# Reading a minibinder interface on a DUF3037 protein

The target is a DUF3037 domain-containing protein from Bacteroidales.

Target sequence: MQGKHLYEYAVIRLVPKVEREEFFNVGVILFSKKANFIKSVCLVNEEKLKLYVSEVDRELVFAHLDVFNKICSGSKDGGPIAQLDVPERFRWLTAVRSSCIQTSRPHAGFSDDLDRTLERLFKELVL

Starting minibinder, 85 residues: MKEKKRELKKLIEILLEKKKKGEFSKEDRKIYKEKLRELYKYFEKKGNPGNAFLVLDFSAGVQSLEVSEEMIKFFIKWLEKEIKK

The site on the target takes in a helical face (L60, H64, V67, F68, I71), the stretch from D77 to L84, a helix carrying R91 and W92, and a loop from V96 to S99.

All structures and binding effects here are computed, and none has been tested by experiment. Each round makes one change to the parent, the best binder so far, and only an improvement is carried forward.

## Around the target's P80

Round 1. Binder N51, on helix 3, grazes target G79 and P80. Would N51→H make a stronger or weaker binder?

Result: Neither; predicted binding is comparable, so the parent stays. Histidine rests against target P80, while binder E66 loses its hydrogen bond to target S98. The two effects may cancel.

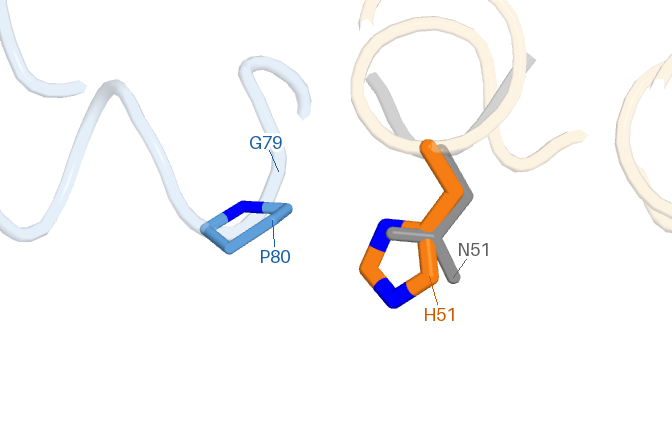
N51→H beside target G79 and P80, with the old side chain gray, the new one orange and target residues blue. These views use one predicted model apiece and draw its polar contacts as dashes; the text counts only contacts that most of the models share.

Round 2. Binder F74, on helix 4, lies against target P80, I81, L84 and W92. How does F74→V affect binding?

Result: Very negatively, the prediction suggests. No reliable bound arrangement emerges. Valine is probably too short to span this hydrophobic patch.

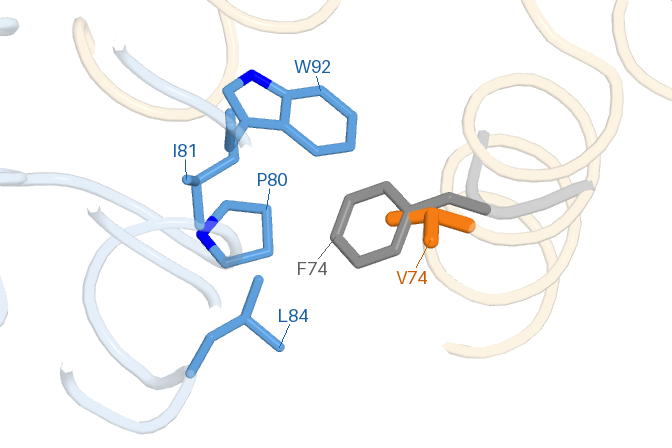
F74→V overlaid on the parent's pose, with target P80, I81, L84 and W92.

Round 3. One turn along, binder W78 covers target P80. Is W78→I good for engaging the target?

Result: No, it is predicted to be highly detrimental. The binder cannot be placed with confidence. Aromatic rings stack well on proline, and isoleucine likely makes a poor substitute.

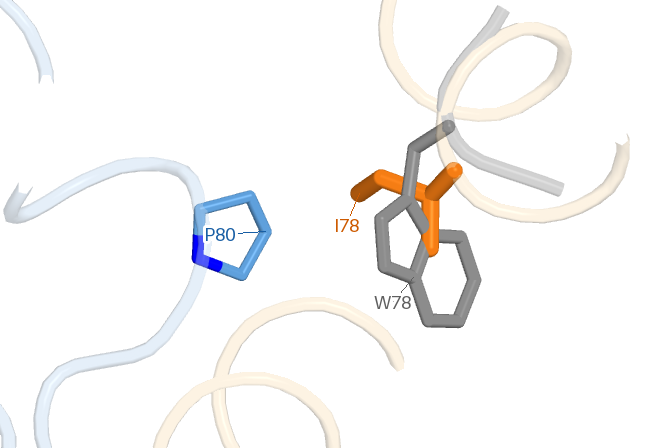
W78→I overlaid on the parent's pose, with target P80.

## Between the target's R97 and P80

Round 4. Binder D57, on helix 3, leans on target R97 and forms a salt bridge with it. Tighter or looser binding after D57→L?

Result: Tighter, as modeled, and this becomes the parent. Leucine meets target W92 and V96, while binder E66 takes over the salt bridge to R97. The nonpolar packing seems to outweigh the loss of hydrogen bonds to target D77 and S98, and of binder F74's contact with target I81.

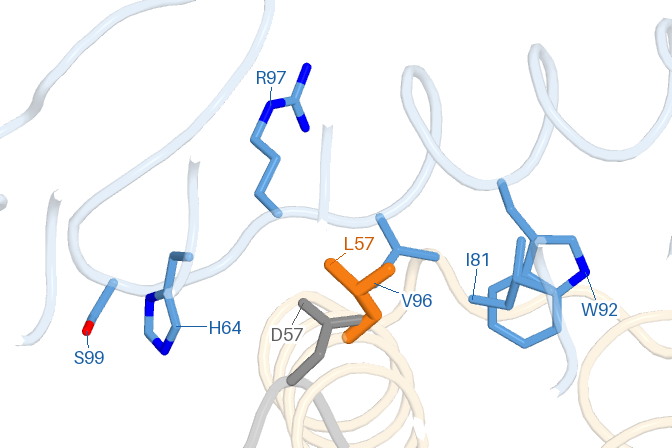
D57→L among target residues including W92, V96 and R97.

Round 5. Binder G50, on helix 3, skims target V67 and the D77 to P80 stretch. Would G50→H strengthen or weaken binding?

Result: Much weaker binding is predicted, with no dependable pose. Glycine probably allows a close approach that a bulky ring obstructs.

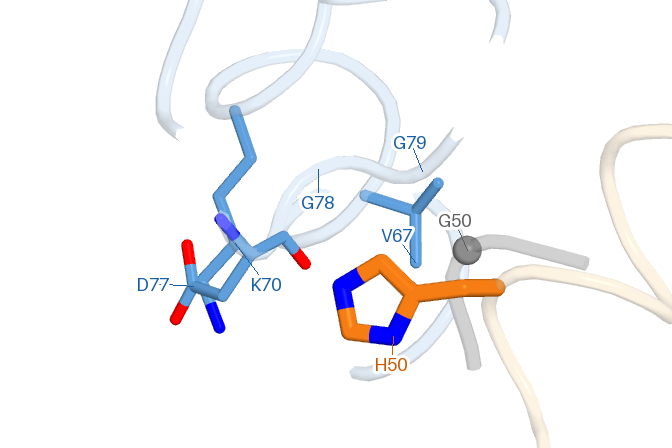
G50→H near target V67, K70, D77, G78 and G79.

Round 6. Binder M71, on helix 4, touches target W92 and V96. What is the impact of M71→I?

Result: Negative, by prediction. Isoleucine keeps target W92 but loses V96, perhaps because it lacks methionine's flexible reach.

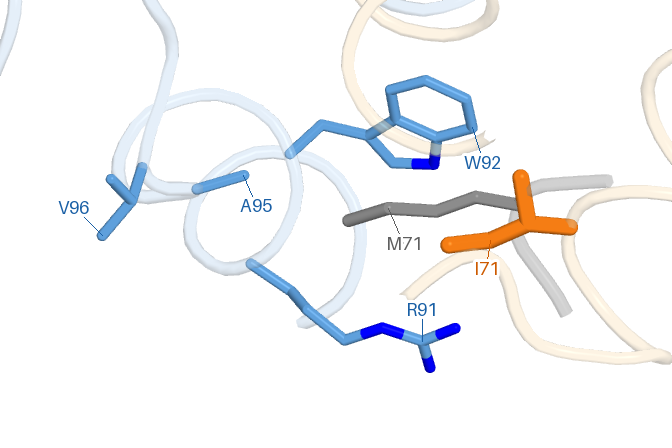
M71→I with target R91, W92, A95 and V96.

Round 7. Binder N51 now just brushes target P80. Can N51→F be regarded as beneficial?

Result: No, the expected harm is large, and the binder's placement becomes uncertain. Since histidine was tolerated on the earlier parent, this position may prefer some polarity, though the contacts do not settle it.

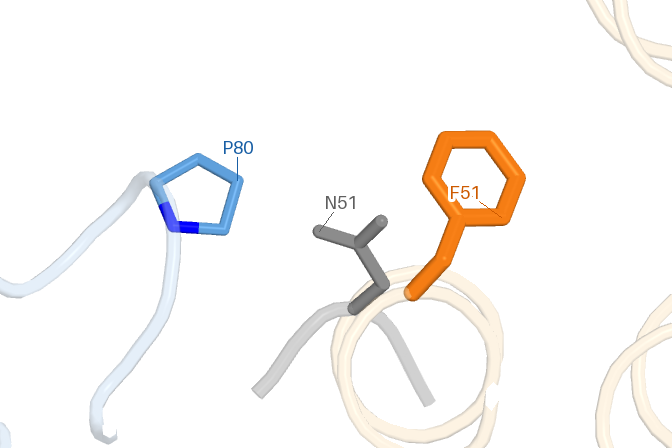
N51→F overlaid on the parent's pose, with target P80.

Round 8. Binder W78 still covers target P80 in the parent carrying L57. Tighter or looser after W78→I here?

Result: Looser, as computed, though less drastically than before. Isoleucine holds on to target P80, binder N51 joins it there, and binder F53 reaches target F68. The binder's L57 may steady the complex, but the broad ring still appears preferable.

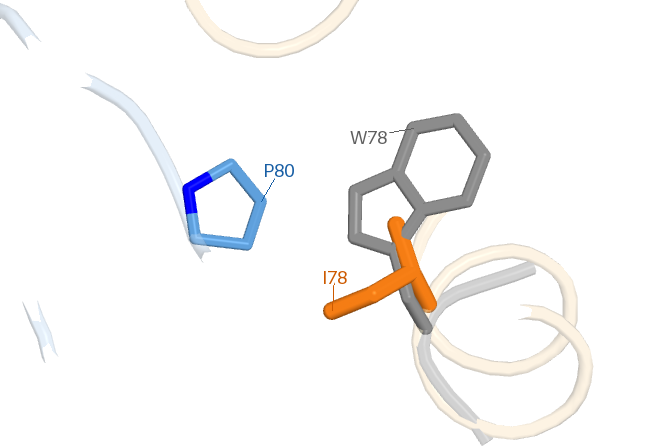
W78→I against target P80.

## Along helix 3 and its neighbor

Round 9. Binder F53, on helix 3, sits against target H64, V67 and I71. Would F53→L give a stronger or weaker binder?

Result: Weaker, in the model. Leucine retains target H64 and V67 but misses I71, suggesting that it takes the ring to span this face.

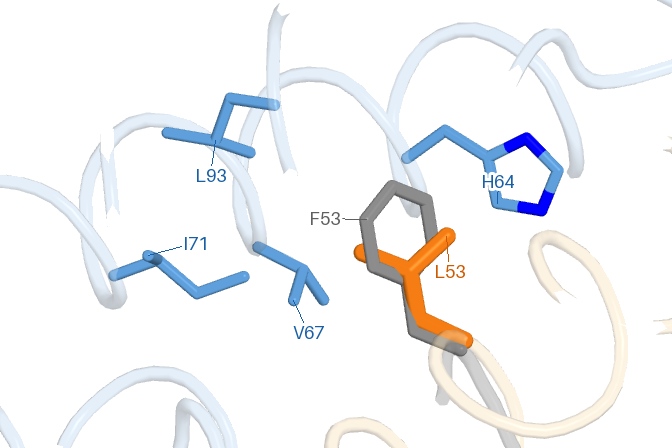
F53→L with target H64, V67, I71 and L93.

Round 10. Binder L54 nestles among target P80, I81 and W92. How would you describe the impact of L54→V?

Result: It is predicted to be negative. Valine keeps target P80 and I81 but seems too short for W92. The salt bridge from binder E66 to target R97 also disappears.

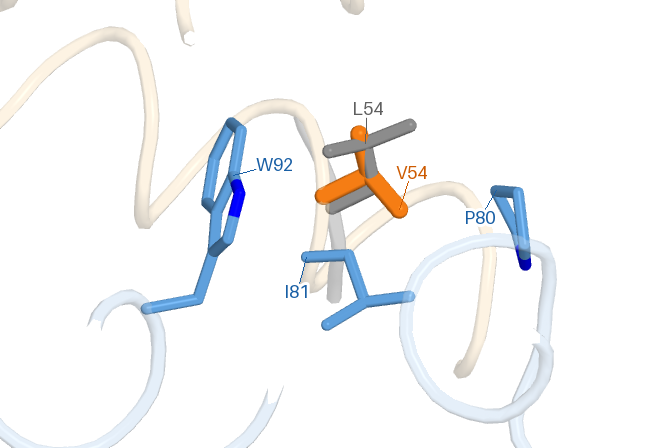
L54→V with target P80, I81 and W92.

Round 11. Binder G50 makes only glancing contact with target V67 and D77 to P80. Does G50→D help engagement?

Result: No, predicted binding falls sharply, and no convincing pose is found. Aspartate may both crowd the gap and repel target D77.

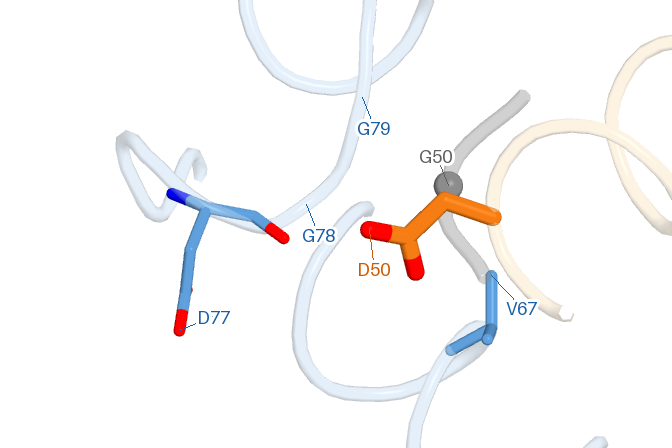
G50→D near target V67, D77, G78 and G79.

Round 12. Binder F74 now contacts target P80, L84 and W92. Tighter or looser after F74→Y?

Result: Far looser, by prediction, with no trustworthy placement. The added hydroxyl probably lacks room or a polar partner. Together with valine's result, this suggests a patch selective for both size and chemistry.

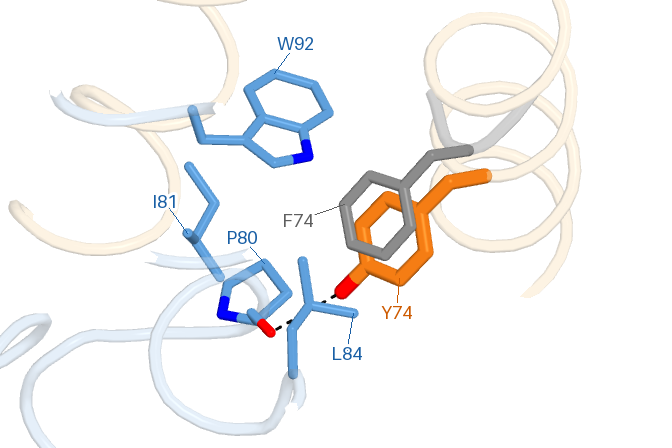
F74→Y with target P80, I81, L84 and W92.

Round 13. Binder A60, on helix 3, touches target R97. Would A60→L make binding stronger or weaker?

Result: Weaker, as modeled. Leucine contacts target S99 instead. A larger greasy side chain may be a poor match for this polar part of the loop.

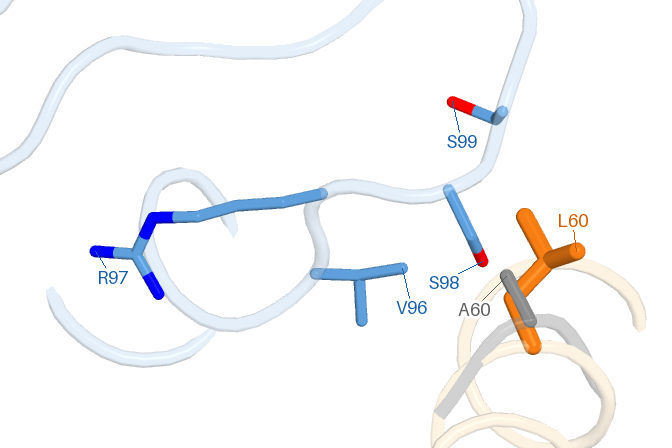
A60→L beside target V96, R97, S98 and S99.

Round 14. Binder G50 still sits lightly by target V67 and D77 to P80. What does G50→Q do to binding?

Result: The computed effect is negative. Yet glutamine hydrogen-bonds to the backbone of target D77 and lies along G78 and G79, while binder F53 and F74 pick up target F68 and I81, respectively. These gains do not explain the decline. Perhaps flexible glutamine fits better than histidine or aspartate but still strains a tight spot.

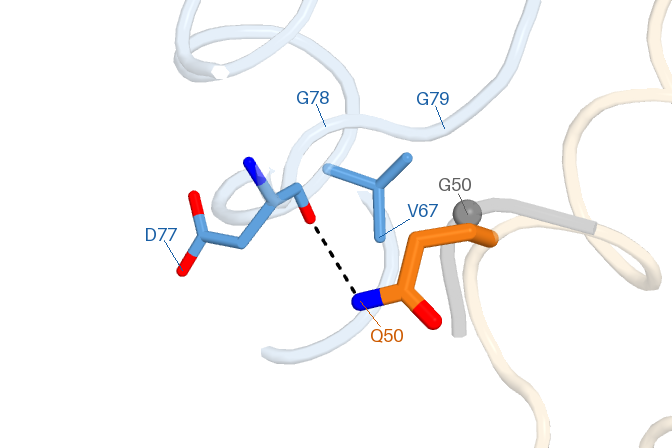
G50→Q near target V67, D77, G78 and G79.

## The target's helical face and W92

Round 15. Binder E44, on helix 2, scarcely reaches target L60. Is E44→L beneficial?

Result: Yes, predicted binding improves, and the new parent carries both L44 and L57. Leucine settles against target L60, and binder F53 adds target F68. A nonpolar partner likely suits that target leucine better than a charge does.

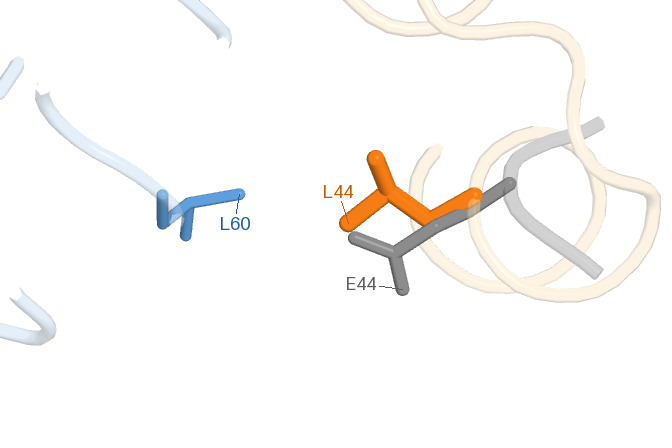
E44→L beside target L60.

Round 16. In this parent, binder M71 rests on target R91 and W92. Tighter or looser after M71→W?

Result: Much looser, in the model. Tryptophan touches target W92 and A95 but gives up R91, and binder F53 loses target F68. The rigid ring may shift the binder; like isoleucine, it seems less adaptable than methionine.

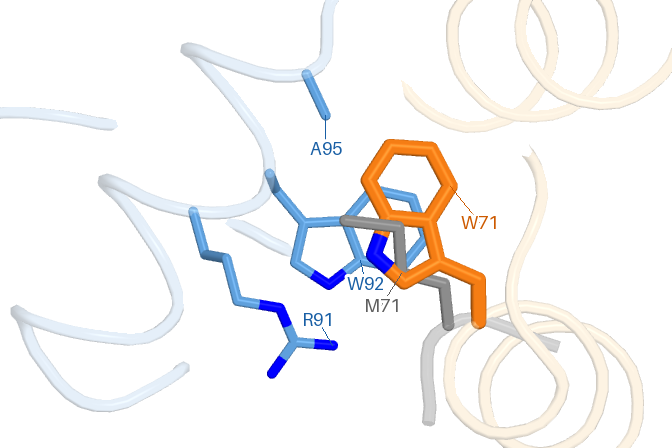
M71→W with target R91, W92 and A95.

Round 17. Binder F58, on helix 3, abuts target W92. Would F58→S yield a stronger or weaker binder?

Result: A far weaker one is predicted. Serine makes no lasting target contact. Binder L44, P49 and L54 lose target L60, V67 and W92, respectively, while binder Y40, G50 and F53 find new partners. Such widespread rearrangement suggests that the ring helps seat the whole binder.

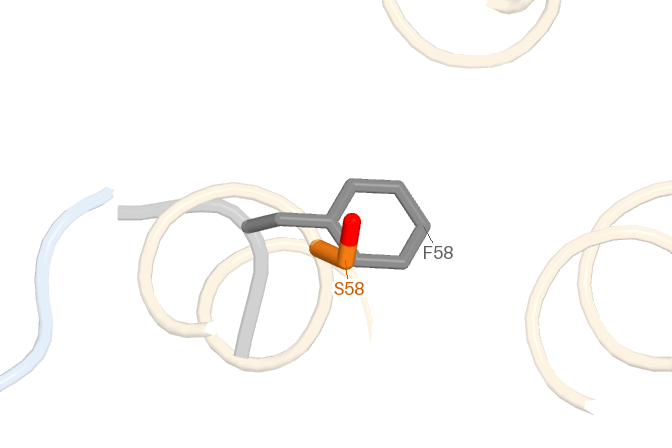
F58→S, with the parent overlaid on the variant's pose.

Round 18. Binder F53 now spans target H64, V67, F68 and I71. How does F53→Q affect binding?

Result: The expected impact is strongly negative. Glutamine keeps only target V67, and binder L44 parts from target L60. Leucine at least preserved nonpolar character here, which may be why it cost less.

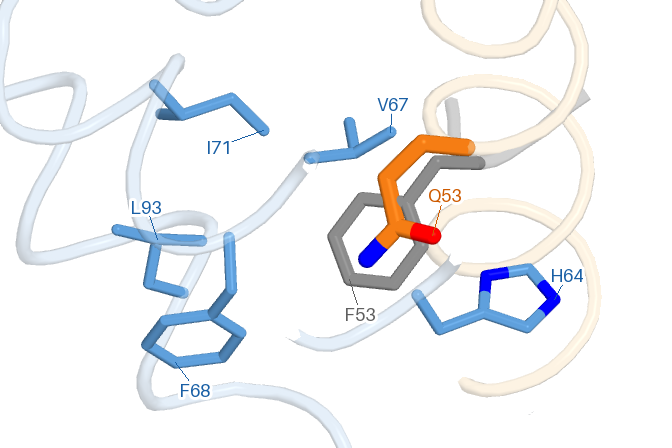
F53→Q with target H64, V67, F68, I71 and L93.

Round 19. Binder L54 lies against target P80, I81 and W92. Can L54→F be considered good for engagement?

Result: Yes, it is predicted to help, and it is kept. Phenylalanine touches the same target residues, so the gain may come from filling the space more fully. That fits the decline with the smaller valine.

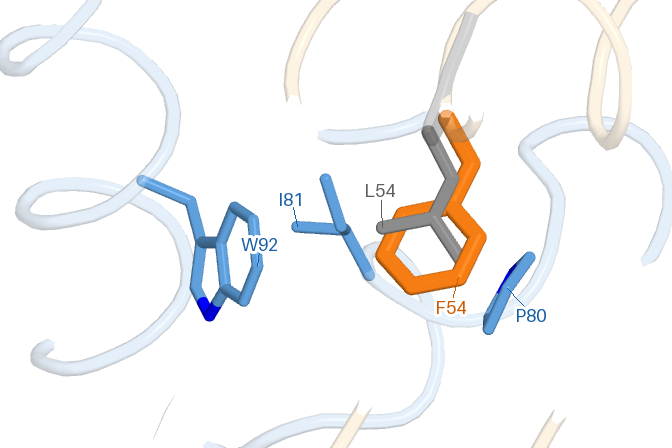
L54→F with target P80, I81 and W92.

## What this target wants from a binder

The best design of the series combines E44→L, L54→F and D57→L. Its predicted binding is far better than the start's, and its interface is modeled with confidence.

Final sequence: MKEKKRELKKLIEILLEKKKKGEFSKEDRKIYKEKLRELYKYFLKKGNPGNAFFVLLFSAGVQSLEVSEEMIKFFIKWLEKEIKK

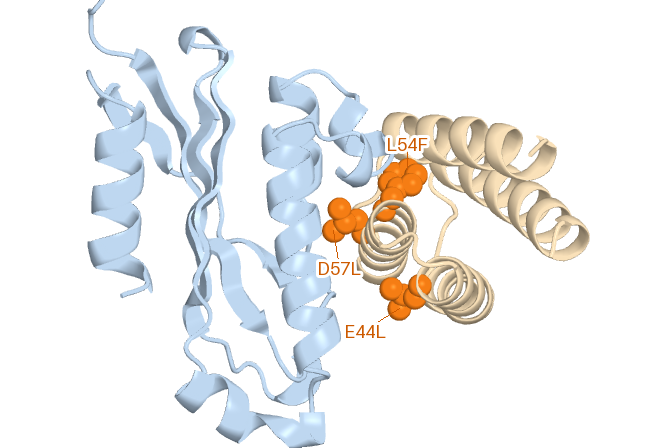
The final complex, with the target pale blue, the binder pale orange and the side chains that differ from the start as orange spheres.

The predictions favor an aromatic, nonpolar binding face. On helix 3, binder F53 spans target H64, V67, F68 and I71, binder F54 meets target P80, I81 and W92, and binder F58 appears to support the pose. On helix 4, binder F74 covers target P80, L84 and W92, binder W78 lies on target P80, and the binder's flexible M71 fits against target W92.

Around that core, the models prefer leucine to an acidic side chain at binder positions 44 and 57, facing target L60 and V96, with binder E66 pairing with target R97. They favor keeping binder G50 and A60 small, and asparagine or histidine at position 51.

They argue against shrinking the aromatic residues or making them more polar, even by a hydroxyl at binder position 74. They also disfavor phenylalanine at 51, isoleucine or tryptophan at 71, and every side chain tried at 50, even one that adds a hydrogen bond.